The binder covered a patch of helices, strand and loops on a nucleotidyltransferase domain protein from Coriobacteriia, a surface where aromatic side chains lay among charged ones. All structures and outcomes were computed rather than measured, so every effect on binding is a prediction.

Target sequence: MGDTVVSLAQLEDELKRLVGKYHAQAAYLFGSYARSEAHPDSDLDVLIVGGPDFHAPNVFAIAEELHLRFQKPVDVYEIREIERESLFYGSVMRDRLRVAWSKTTPTASPPSGAWDLSSSLMCENTG

Starting nanobody (VHH) sequence: DVQLVESGGGLVQAGGSLRLSCAASGFTFSNYAMYWGRQAPGKGREWVSGISSRGRSPAYASSVKGRFTISRDNAKNTLYLQMNNLKPEDTALYYCVKLNRSRSDSDGDPVLHEYWGQGTQVTVSS

The two are predicted to dock like this:
């Protein structure tokens, strides 16, 4: 089951699709894949910059789609959820490799409020 | 065979605390991100918090950030929600949620949908 290293081209293609599907602004690899040091047993480590149209639960939907597609353990992080003074944040920012982005200005957020998990494309900024 | 069983709800005064638990079975718990959702009376369902499969990446709705803490114990197949400084507007039925996946075709384009537990009631009195 994950006895291979996923190619950068495969990751770019899938992350470009997912950035569009879930209305994120950008996706980055970090960790061993970003450093070209991945082994077949390496995790996929992905950083999402969500932006104002990004519905926060969808960071986890992205992780599930990547896992299903590539059969790898996947950690997906949204940039706002990483503690900025942590060593982890520093490591991520140092290692990150941008693999997908939106070139357009994000659309205005949909109305805040109700969350409907059956519609994974709900975009909202609550609070 | 997915089973999500929530517990730990109850009646609490405003400013109080509760800890919810969700016992999971019927799937490899450590492979999946997990969520807490809630539904207040007369309202739609609201996402509350989520956590990555390995427990390193939590996320929170803005209305609960700073007051609620999600965690998981993959050895015990259990998801937790520590709720502090509870407010009357937190009154709701709280659900443990797993994304289910199904393969709708061979193109690798999955269909994702949610499995919700039965819920545990949290009632915050003023």

Numbering is sequential along each chain, without an antibody scheme, and residues belong to the binder unless assigned to the target. All three binding loops, CDR1 to CDR3, touched the target at the outset. Each trial was made from and compared with the parent sequence, the best design up to that point.

## Trial 1: All three loops

In Tyr32→Met + Arg56→Tyr + Leu99→Asn + Gly108→Val, the first three residues had rested on target Glu64, target Tyr77, and target Ala61 and Glu64, respectively. Gly108 had no consistent partner. The variant ranked far worse and could not be placed reliably, leaving the cause unresolved.

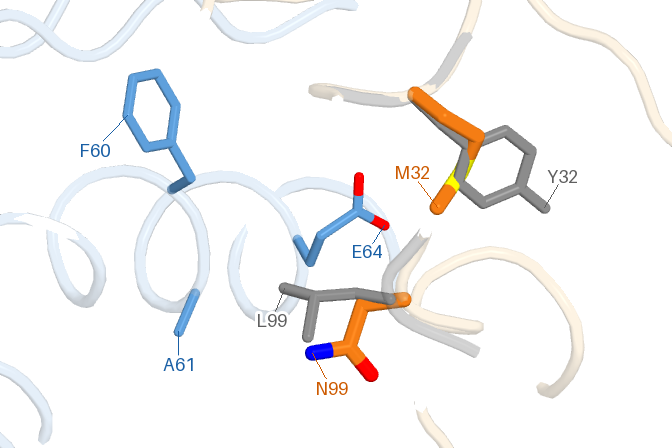
Leu99→Asn and Tyr32→Met are overlaid on the parent pose near target Phe60, Ala61 and Glu64, with old side chains gray, new ones orange and target residues blue. Here and below, any dashes link polar atoms that lie close in one sampled model; the discussion ignores those that don't recur across predictions.

## Trial 2: Two CDR3 arginines

Before Arg101→Pro + Arg103→Glu, Arg101 lay against target Leu68, while Arg103 grazed target Leu68 and Gln71. The design was predicted to bind worse. Its pose was uncertain, but a more negative loop may have been ill suited to a helix bearing glutamates.

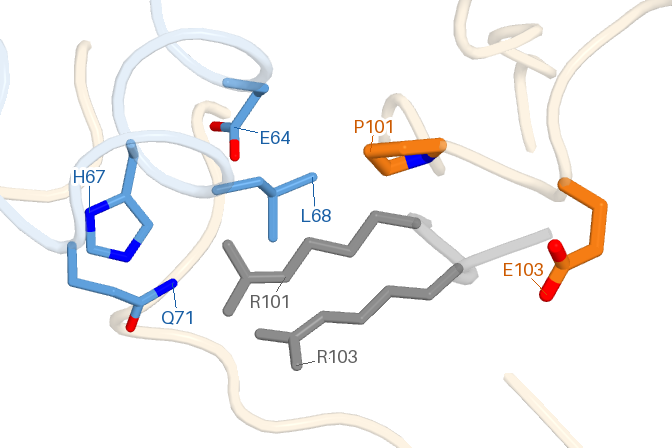
Arg101→Pro and Arg103→Glu appear with target Glu64, His67, Leu68 and Gln71.

## Trial 3: Positions 57 and 101

Ser57→Ile + Arg101→Pro replaced the same Arg101 and a serine that had touched target Tyr77 and hydrogen-bonded to the backbone of target Val76. The pair ranked worse, with no dependable pose. Isoleucine lacks serine's hydroxyl and proline restricts the backbone, so either could have contributed.

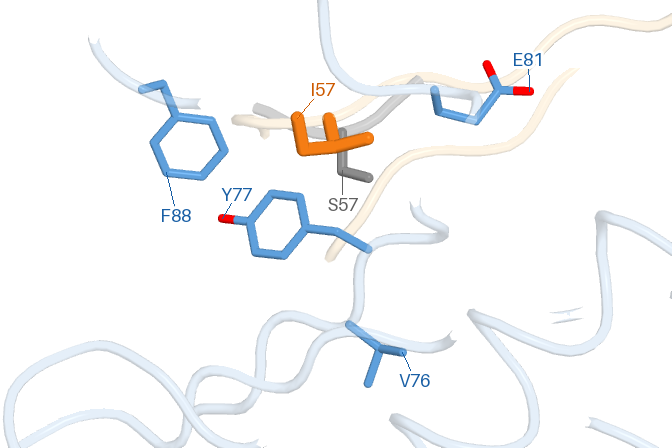
Ser57→Ile is shown among target Val76, Tyr77, Glu81 and Phe88.

## Trial 4: Positions 57 and 114

Ser57→Trp + Glu114→Ile altered that serine and a glutamate that had contacted target Leu117 and hydrogen-bonded to the backbone of target Ser118. The substitutions were predicted to be very harmful. No clear pose emerged, although bulk at position 57 or the loss of polar groups could have been responsible.

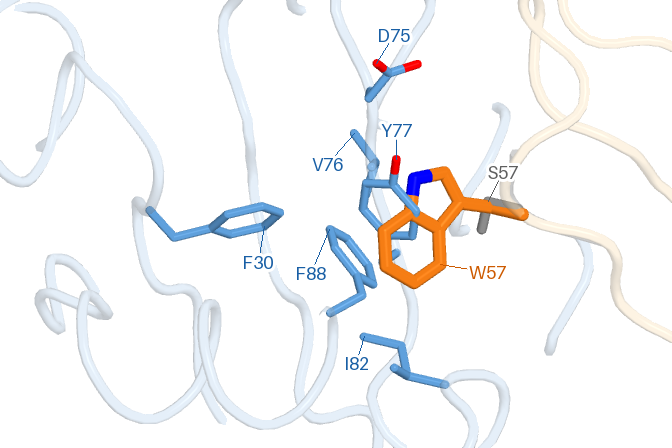
Ser57→Trp is overlaid on the parent pose near target Asp75, Val76 and Tyr77.

## Trial 5: Positions 103 and 112

Arg103→Ile + Leu112→Pro changed an arginine that skimmed target Leu68 and Gln71 and a leucine seated on target Ala61. The variant ranked worse. Its contacts could not be established, but proline may have distorted CDR3.

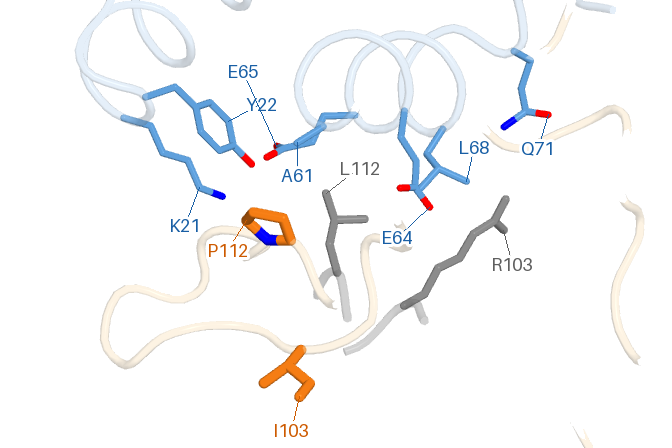
Leu112→Pro and Arg103→Ile appear near target Ala61, Glu64, Leu68 and Gln71.

## Trial 6: Positions 51 and 56

Before Ile51→Tyr + Arg56→Leu, Ile51 brushed target Phe60 and Arg56 lay against target Tyr77. This pair was predicted to destabilize the complex. The pose remained unresolved, though removing a positive charge near the target's aspartates was a plausible cost.

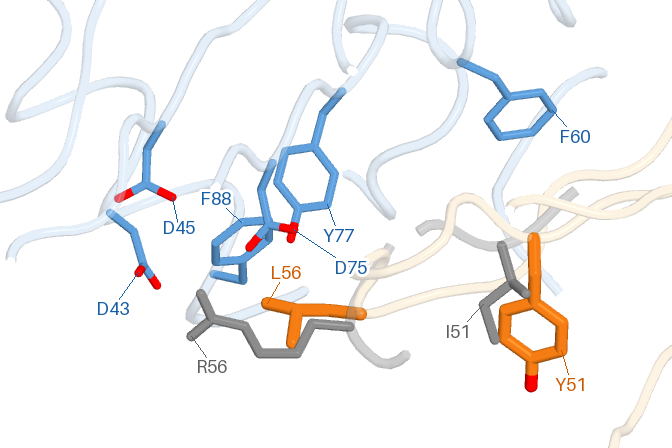
Arg56→Leu and Ile51→Tyr are drawn with target Asp43, Asp45, Phe60, Asp75 and Tyr77.

## Trial 7: Positions 57 and 110

Ser57→Val + Pro110→Ile replaced the serine at target Val76 and Tyr77 and a proline resting on target Glu65 and Leu68. The design ranked far better and became the parent sequence.

In a shifted pose, Val57 gave up the serine's hydrogen bond and contacted target Phe60 and Tyr77. Ile110 kept proline's partners, reached target Arg69 and hydrogen-bonded through its backbone to target Lys21. Asp109 gained a salt bridge to that lysine and Gly108 a backbone hydrogen bond to target Arg69, while Glu114 lost its bond to target Ser118. Removing proline may have let CDR3 settle against the helices, but valine's share could not be separated.

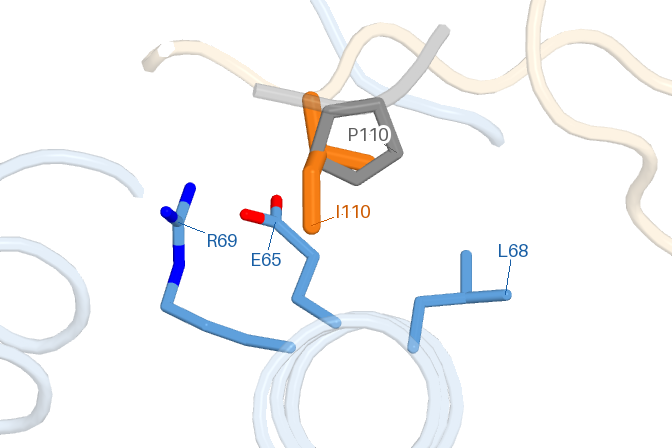
Pro110→Ile is shown beside target Glu65, Leu68 and Arg69.

## Trial 8: Positions 31 and 110

Asn31→Glu + Ile110→Phe exchanged an asparagine that grazed target His67 and the isoleucine just introduced. The modelled interface improved, and both substitutions were carried forward.

Glu31 had no stable contact, and Phe110 touched only target Glu65 and Leu68. As the pose moved, Arg101 gained packing and a backbone hydrogen bond with target Glu64, and Val57 traded target Phe60 for target Val76. Tyr32 left target Glu64, and Leu99 left target Ala61. The gain may have reflected this rearrangement, since the new side chains' own contacts did not explain it.

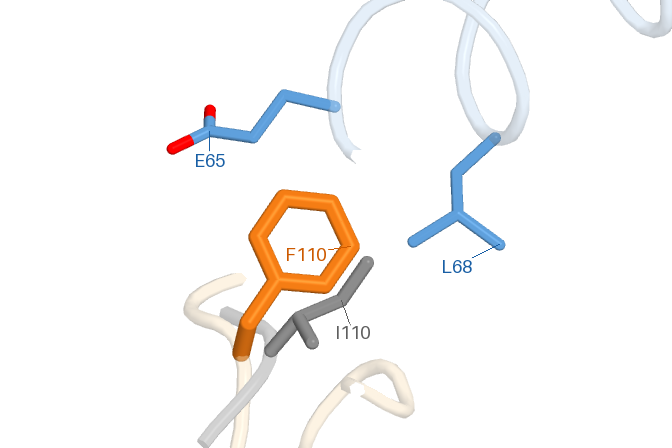
Ile110→Phe appears with target Glu65 and Leu68, the earlier binder overlaid on the new pose.

## Trial 9: Positions 33, 57, 100 and 101

Before Ala33→Tyr + Val57→Pro + Asn100→Ile + Arg101→Pro, Ala33 touched target Phe60 and Val57 lay along target Asp75 to Tyr77. Asn100 brushed target Glu64, which Arg101 held by a salt bridge and a backbone hydrogen bond while also touching target Ala61. The variant was predicted to bind far worse.

It adopted a different pose, with Tyr33 reaching target Phe60, Ala63, Glu64 and Val74. Pro57 retained only target Tyr77, Pro101 met only target Leu68, and Ile100 had no lasting partner. Tyrosine's added contacts apparently did not offset the losses, including the salt bridge.

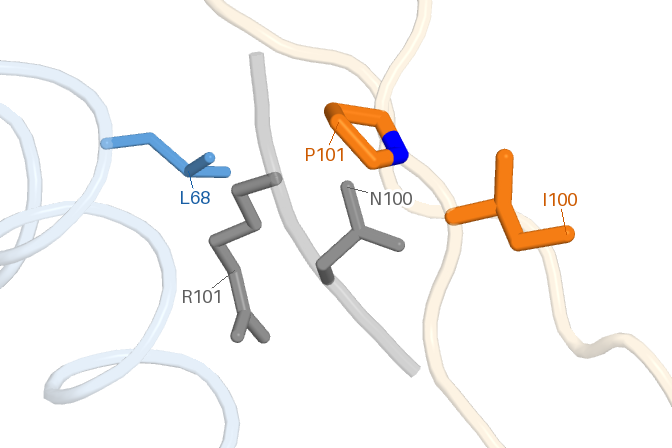
Arg101→Pro and Asn100→Ile appear near target Leu68, the earlier binder overlaid on the new pose.

## Trial 10: Positions 52 and 54

Ser52→Gly + Arg54→Tyr removed a serine against target Phe60 and an arginine salt-bridged to target Asp43 and Asp75. The design ranked far worse and had no reliable pose. Neutral tyrosine could not replace those charge pairs, and glycine may also have loosened CDR2.

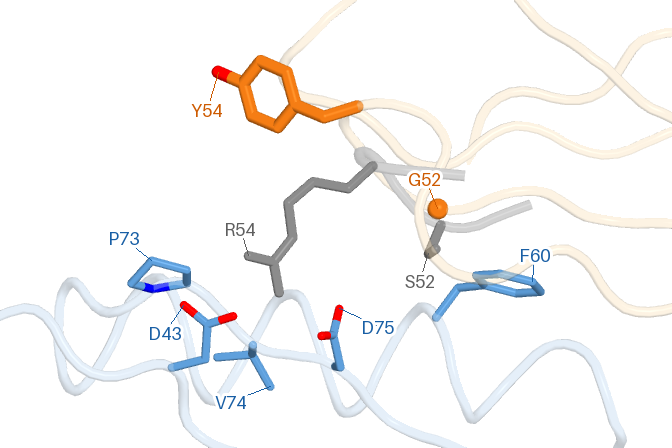
Arg54→Tyr and Ser52→Gly are drawn with target Asp43, Phe60, Pro73 and Asp75.

## Trial 11: Along CDR3

In Asn100→Ser + Phe110→Ile + Leu112→His + His113→Tyr, Phe110 had rested on target Glu65 and Leu68, Asn100 had grazed target Glu64, and the others lacked persistent contacts. The set was predicted to stabilize the complex and gave the next parent sequence.

His112 hydrogen-bonded to target Tyr22 and Glu64 and lay against target Ala61. Ile110 touched target Glu65 and recovered its backbone bond to target Lys21, whereas Ser100 and Tyr113 had no steady partners. With the pose adjusted, Tyr35 gained packing and a hydrogen bond at target Pro57, and Arg54 reached target Pro73. Val57 left target Val76, and Arg101 lost its backbone bond. Histidine's polar ring plausibly suited its site better than leucine, although it was not tested alone.

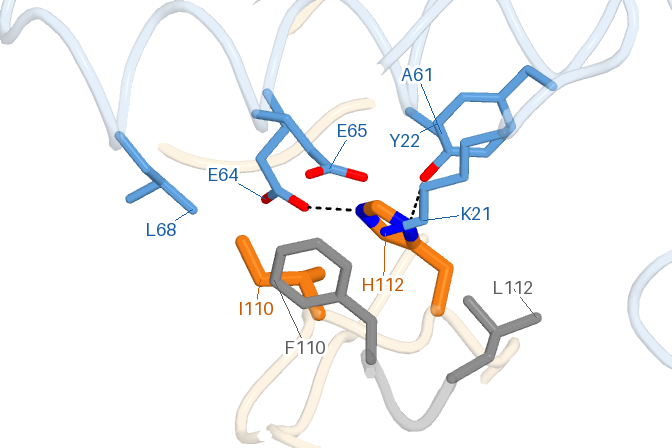
Leu112→His and Phe110→Ile appear with target Lys21, Tyr22, Ala61, Glu64 and Glu65, the earlier binder overlaid on the new pose.

## Trial 12: Two CDR1 tyrosines

Before Tyr32→Phe + Tyr35→Arg, Tyr32 scarcely reached target Glu64, while Tyr35 contacted target Pro57, Phe60 and Trp115 and hydrogen-bonded to the proline's backbone. The modelled interface deteriorated sharply.

Phe32 had no regular partner, and Arg35 preserved only the interactions with target Pro57. In the shifted pose Leu99 regained target Ala61, but Trp47, Glu114 and Trp116 all lost packing against target Trp115. A charged side chain probably fitted this aromatic cluster poorly.

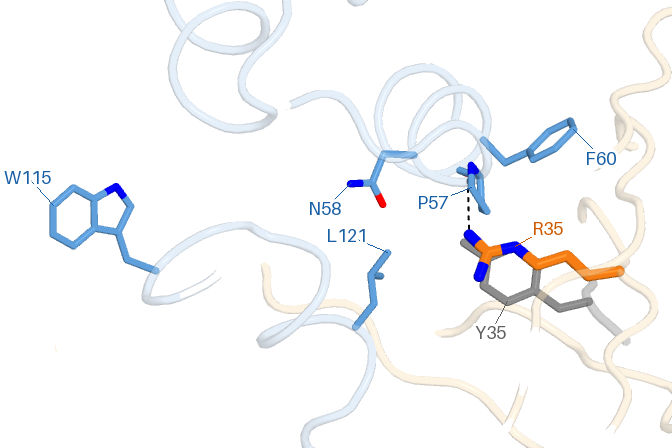
Tyr35→Arg is shown near target Pro57, Phe60 and Trp115.

## Trial 13: Positions 31, 33, 57 and 101

Glu31→Asn + Ala33→Arg + Val57→Gly + Arg101→Pro changed an unengaged glutamate, the alanine on target Phe60, the valine on target Asp75 and Tyr77, and the arginine on target Glu64 and Leu68. The combination was predicted to be strongly harmful. Without a trustworthy pose, crowding, lost packing and a lost salt bridge all remained possible causes.

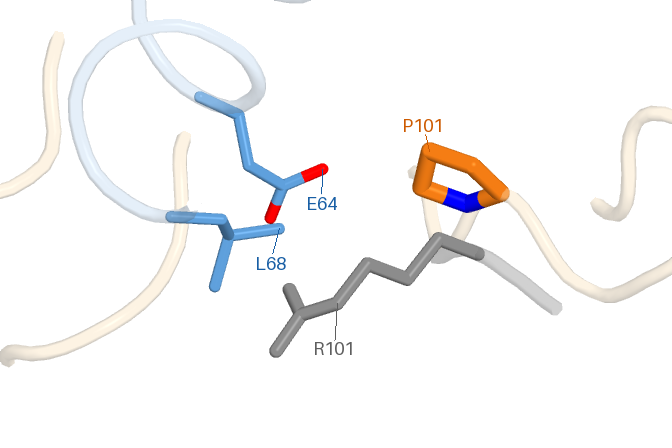
Arg101→Pro is overlaid on the parent pose beside target Glu64 and Leu68.

## Trial 14: Positions 33 and 101

Ala33→Tyr + Arg101→Pro again altered the contact with target Phe60 and the arginine salt-bridged to target Glu64. It ranked far worse. Tyr33 added target Ala63, Glu64 and a hydrogen bond to the backbone of target Val74, while Pro101 merely touched target Glu64. The pose shifted and Tyr35 lost target Pro57 and Trp115, suggesting a cost beyond the missing salt bridge.

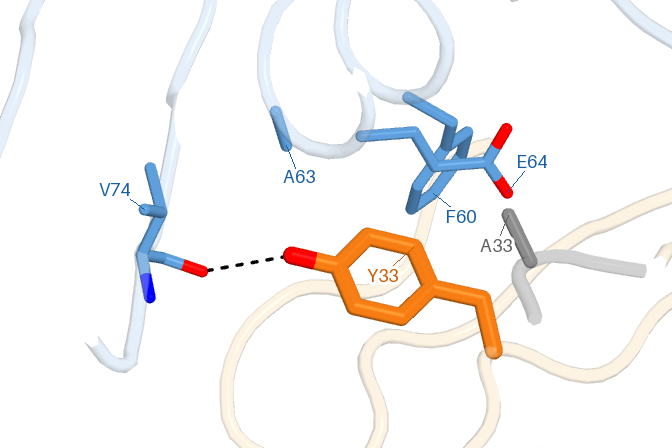
Ala33→Tyr is drawn with target Phe60, Ala63, Glu64 and Val74.

## Trial 15: Positions 31 and 33

Glu31→Asp + Ala33→Tyr shortened a side chain without steady contacts and enlarged the one on target Phe60. The variant was predicted to bind far worse. Asp31 remained unengaged and Tyr33 spread over target Phe60, Ala63 and Glu64, but Ser52 lost target Phe60 and Trp116 lost target Trp115. With Arg101 intact and the other change conservative, tyrosine's bulk was the likelier cause of the displacement.

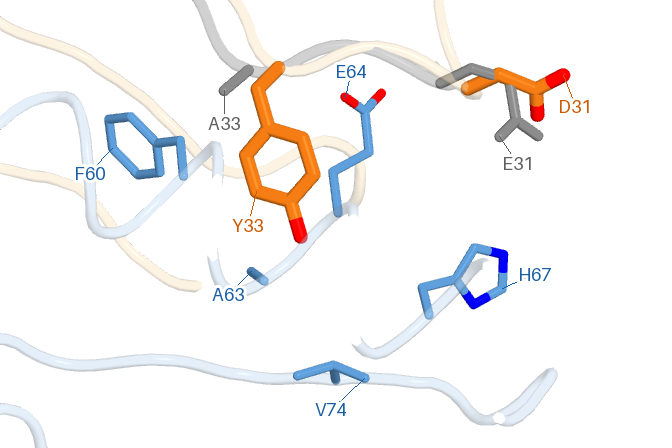
Ala33→Tyr and Glu31→Asp appear near target Phe60, Ala63, Glu64 and His67.

## Trial 16: Positions 57 and 101 revisited

Val57→Ile + Arg101→Pro replaced the valine on target Asp75 and Tyr77 and the arginine on target Glu64 and Leu68. The modelled interface deteriorated greatly. Ile57 added target Val76, and Pro101 kept both neighbours without the salt bridge. As the binder shifted, Tyr35 and Trp47 lost target Trp115, and Arg54 lost target Pro73. Proline was the stronger suspect, since every variant containing this substitution ranked lower, although none isolated it.

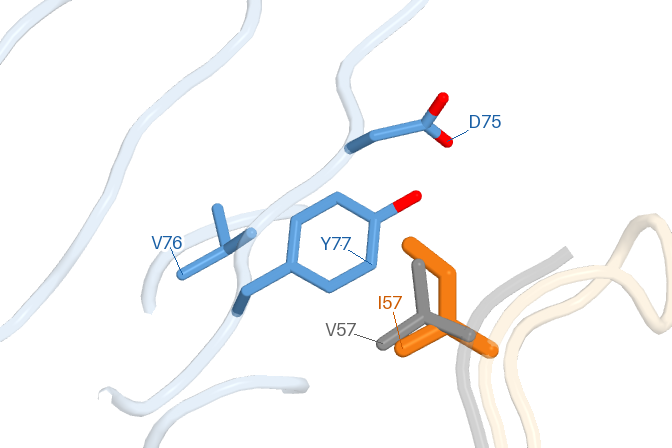
Val57→Ile is shown against target Asp75, Val76 and Tyr77.

## What the predictions favored

The best design came from trial 11 and carried Asn31→Glu + Ser57→Val + Asn100→Ser + Pro110→Ile + Leu112→His + His113→Tyr. It ranked far better than the start, and its interface was modelled with confidence.

Final sequence: DVQLVESGGGLVQAGGSLRLSCAASGFTFSEYAMYWGRQAPGKGREWVSGISSRGRVPAYASSVKGRFTISRDNAKNTLYLQMNNLKPEDTALYYCVKLSRSRSDSDGDIVHYEYWGQGTQVTVSS

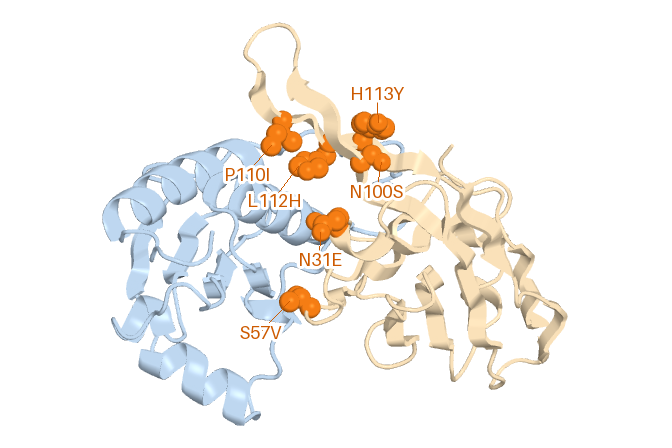
The final complex is shown with the target pale blue, the binder pale orange and side chains that differ from the start as orange spheres.

The predictions favored a largely nonpolar centre, with aromatic Tyr35, Trp47 and Trp116 around target Trp115, and Tyr35, Leu99 and the small Ala33 and Ser52 against target Phe60. Complementary charges surrounded it: Arg54 paired with target Asp43 and Asp75, Arg56 with target Asp75, Lys65 with target Glu81, Arg101 with target Glu64, and Asp109 with target Arg17 and Lys21. The favored combinations also placed compact valine at 57, isoleucine or phenylalanine at 110, and hydrogen-bonding histidine at 112.

Although substitutions were always tested together, the predictions argued against bulk at 33, arginine at 35, proline at 101 and removal of the CDR2 arginines. Extra contacts at one position were a poor guide when the aromatic cluster or the salt bridges were disturbed.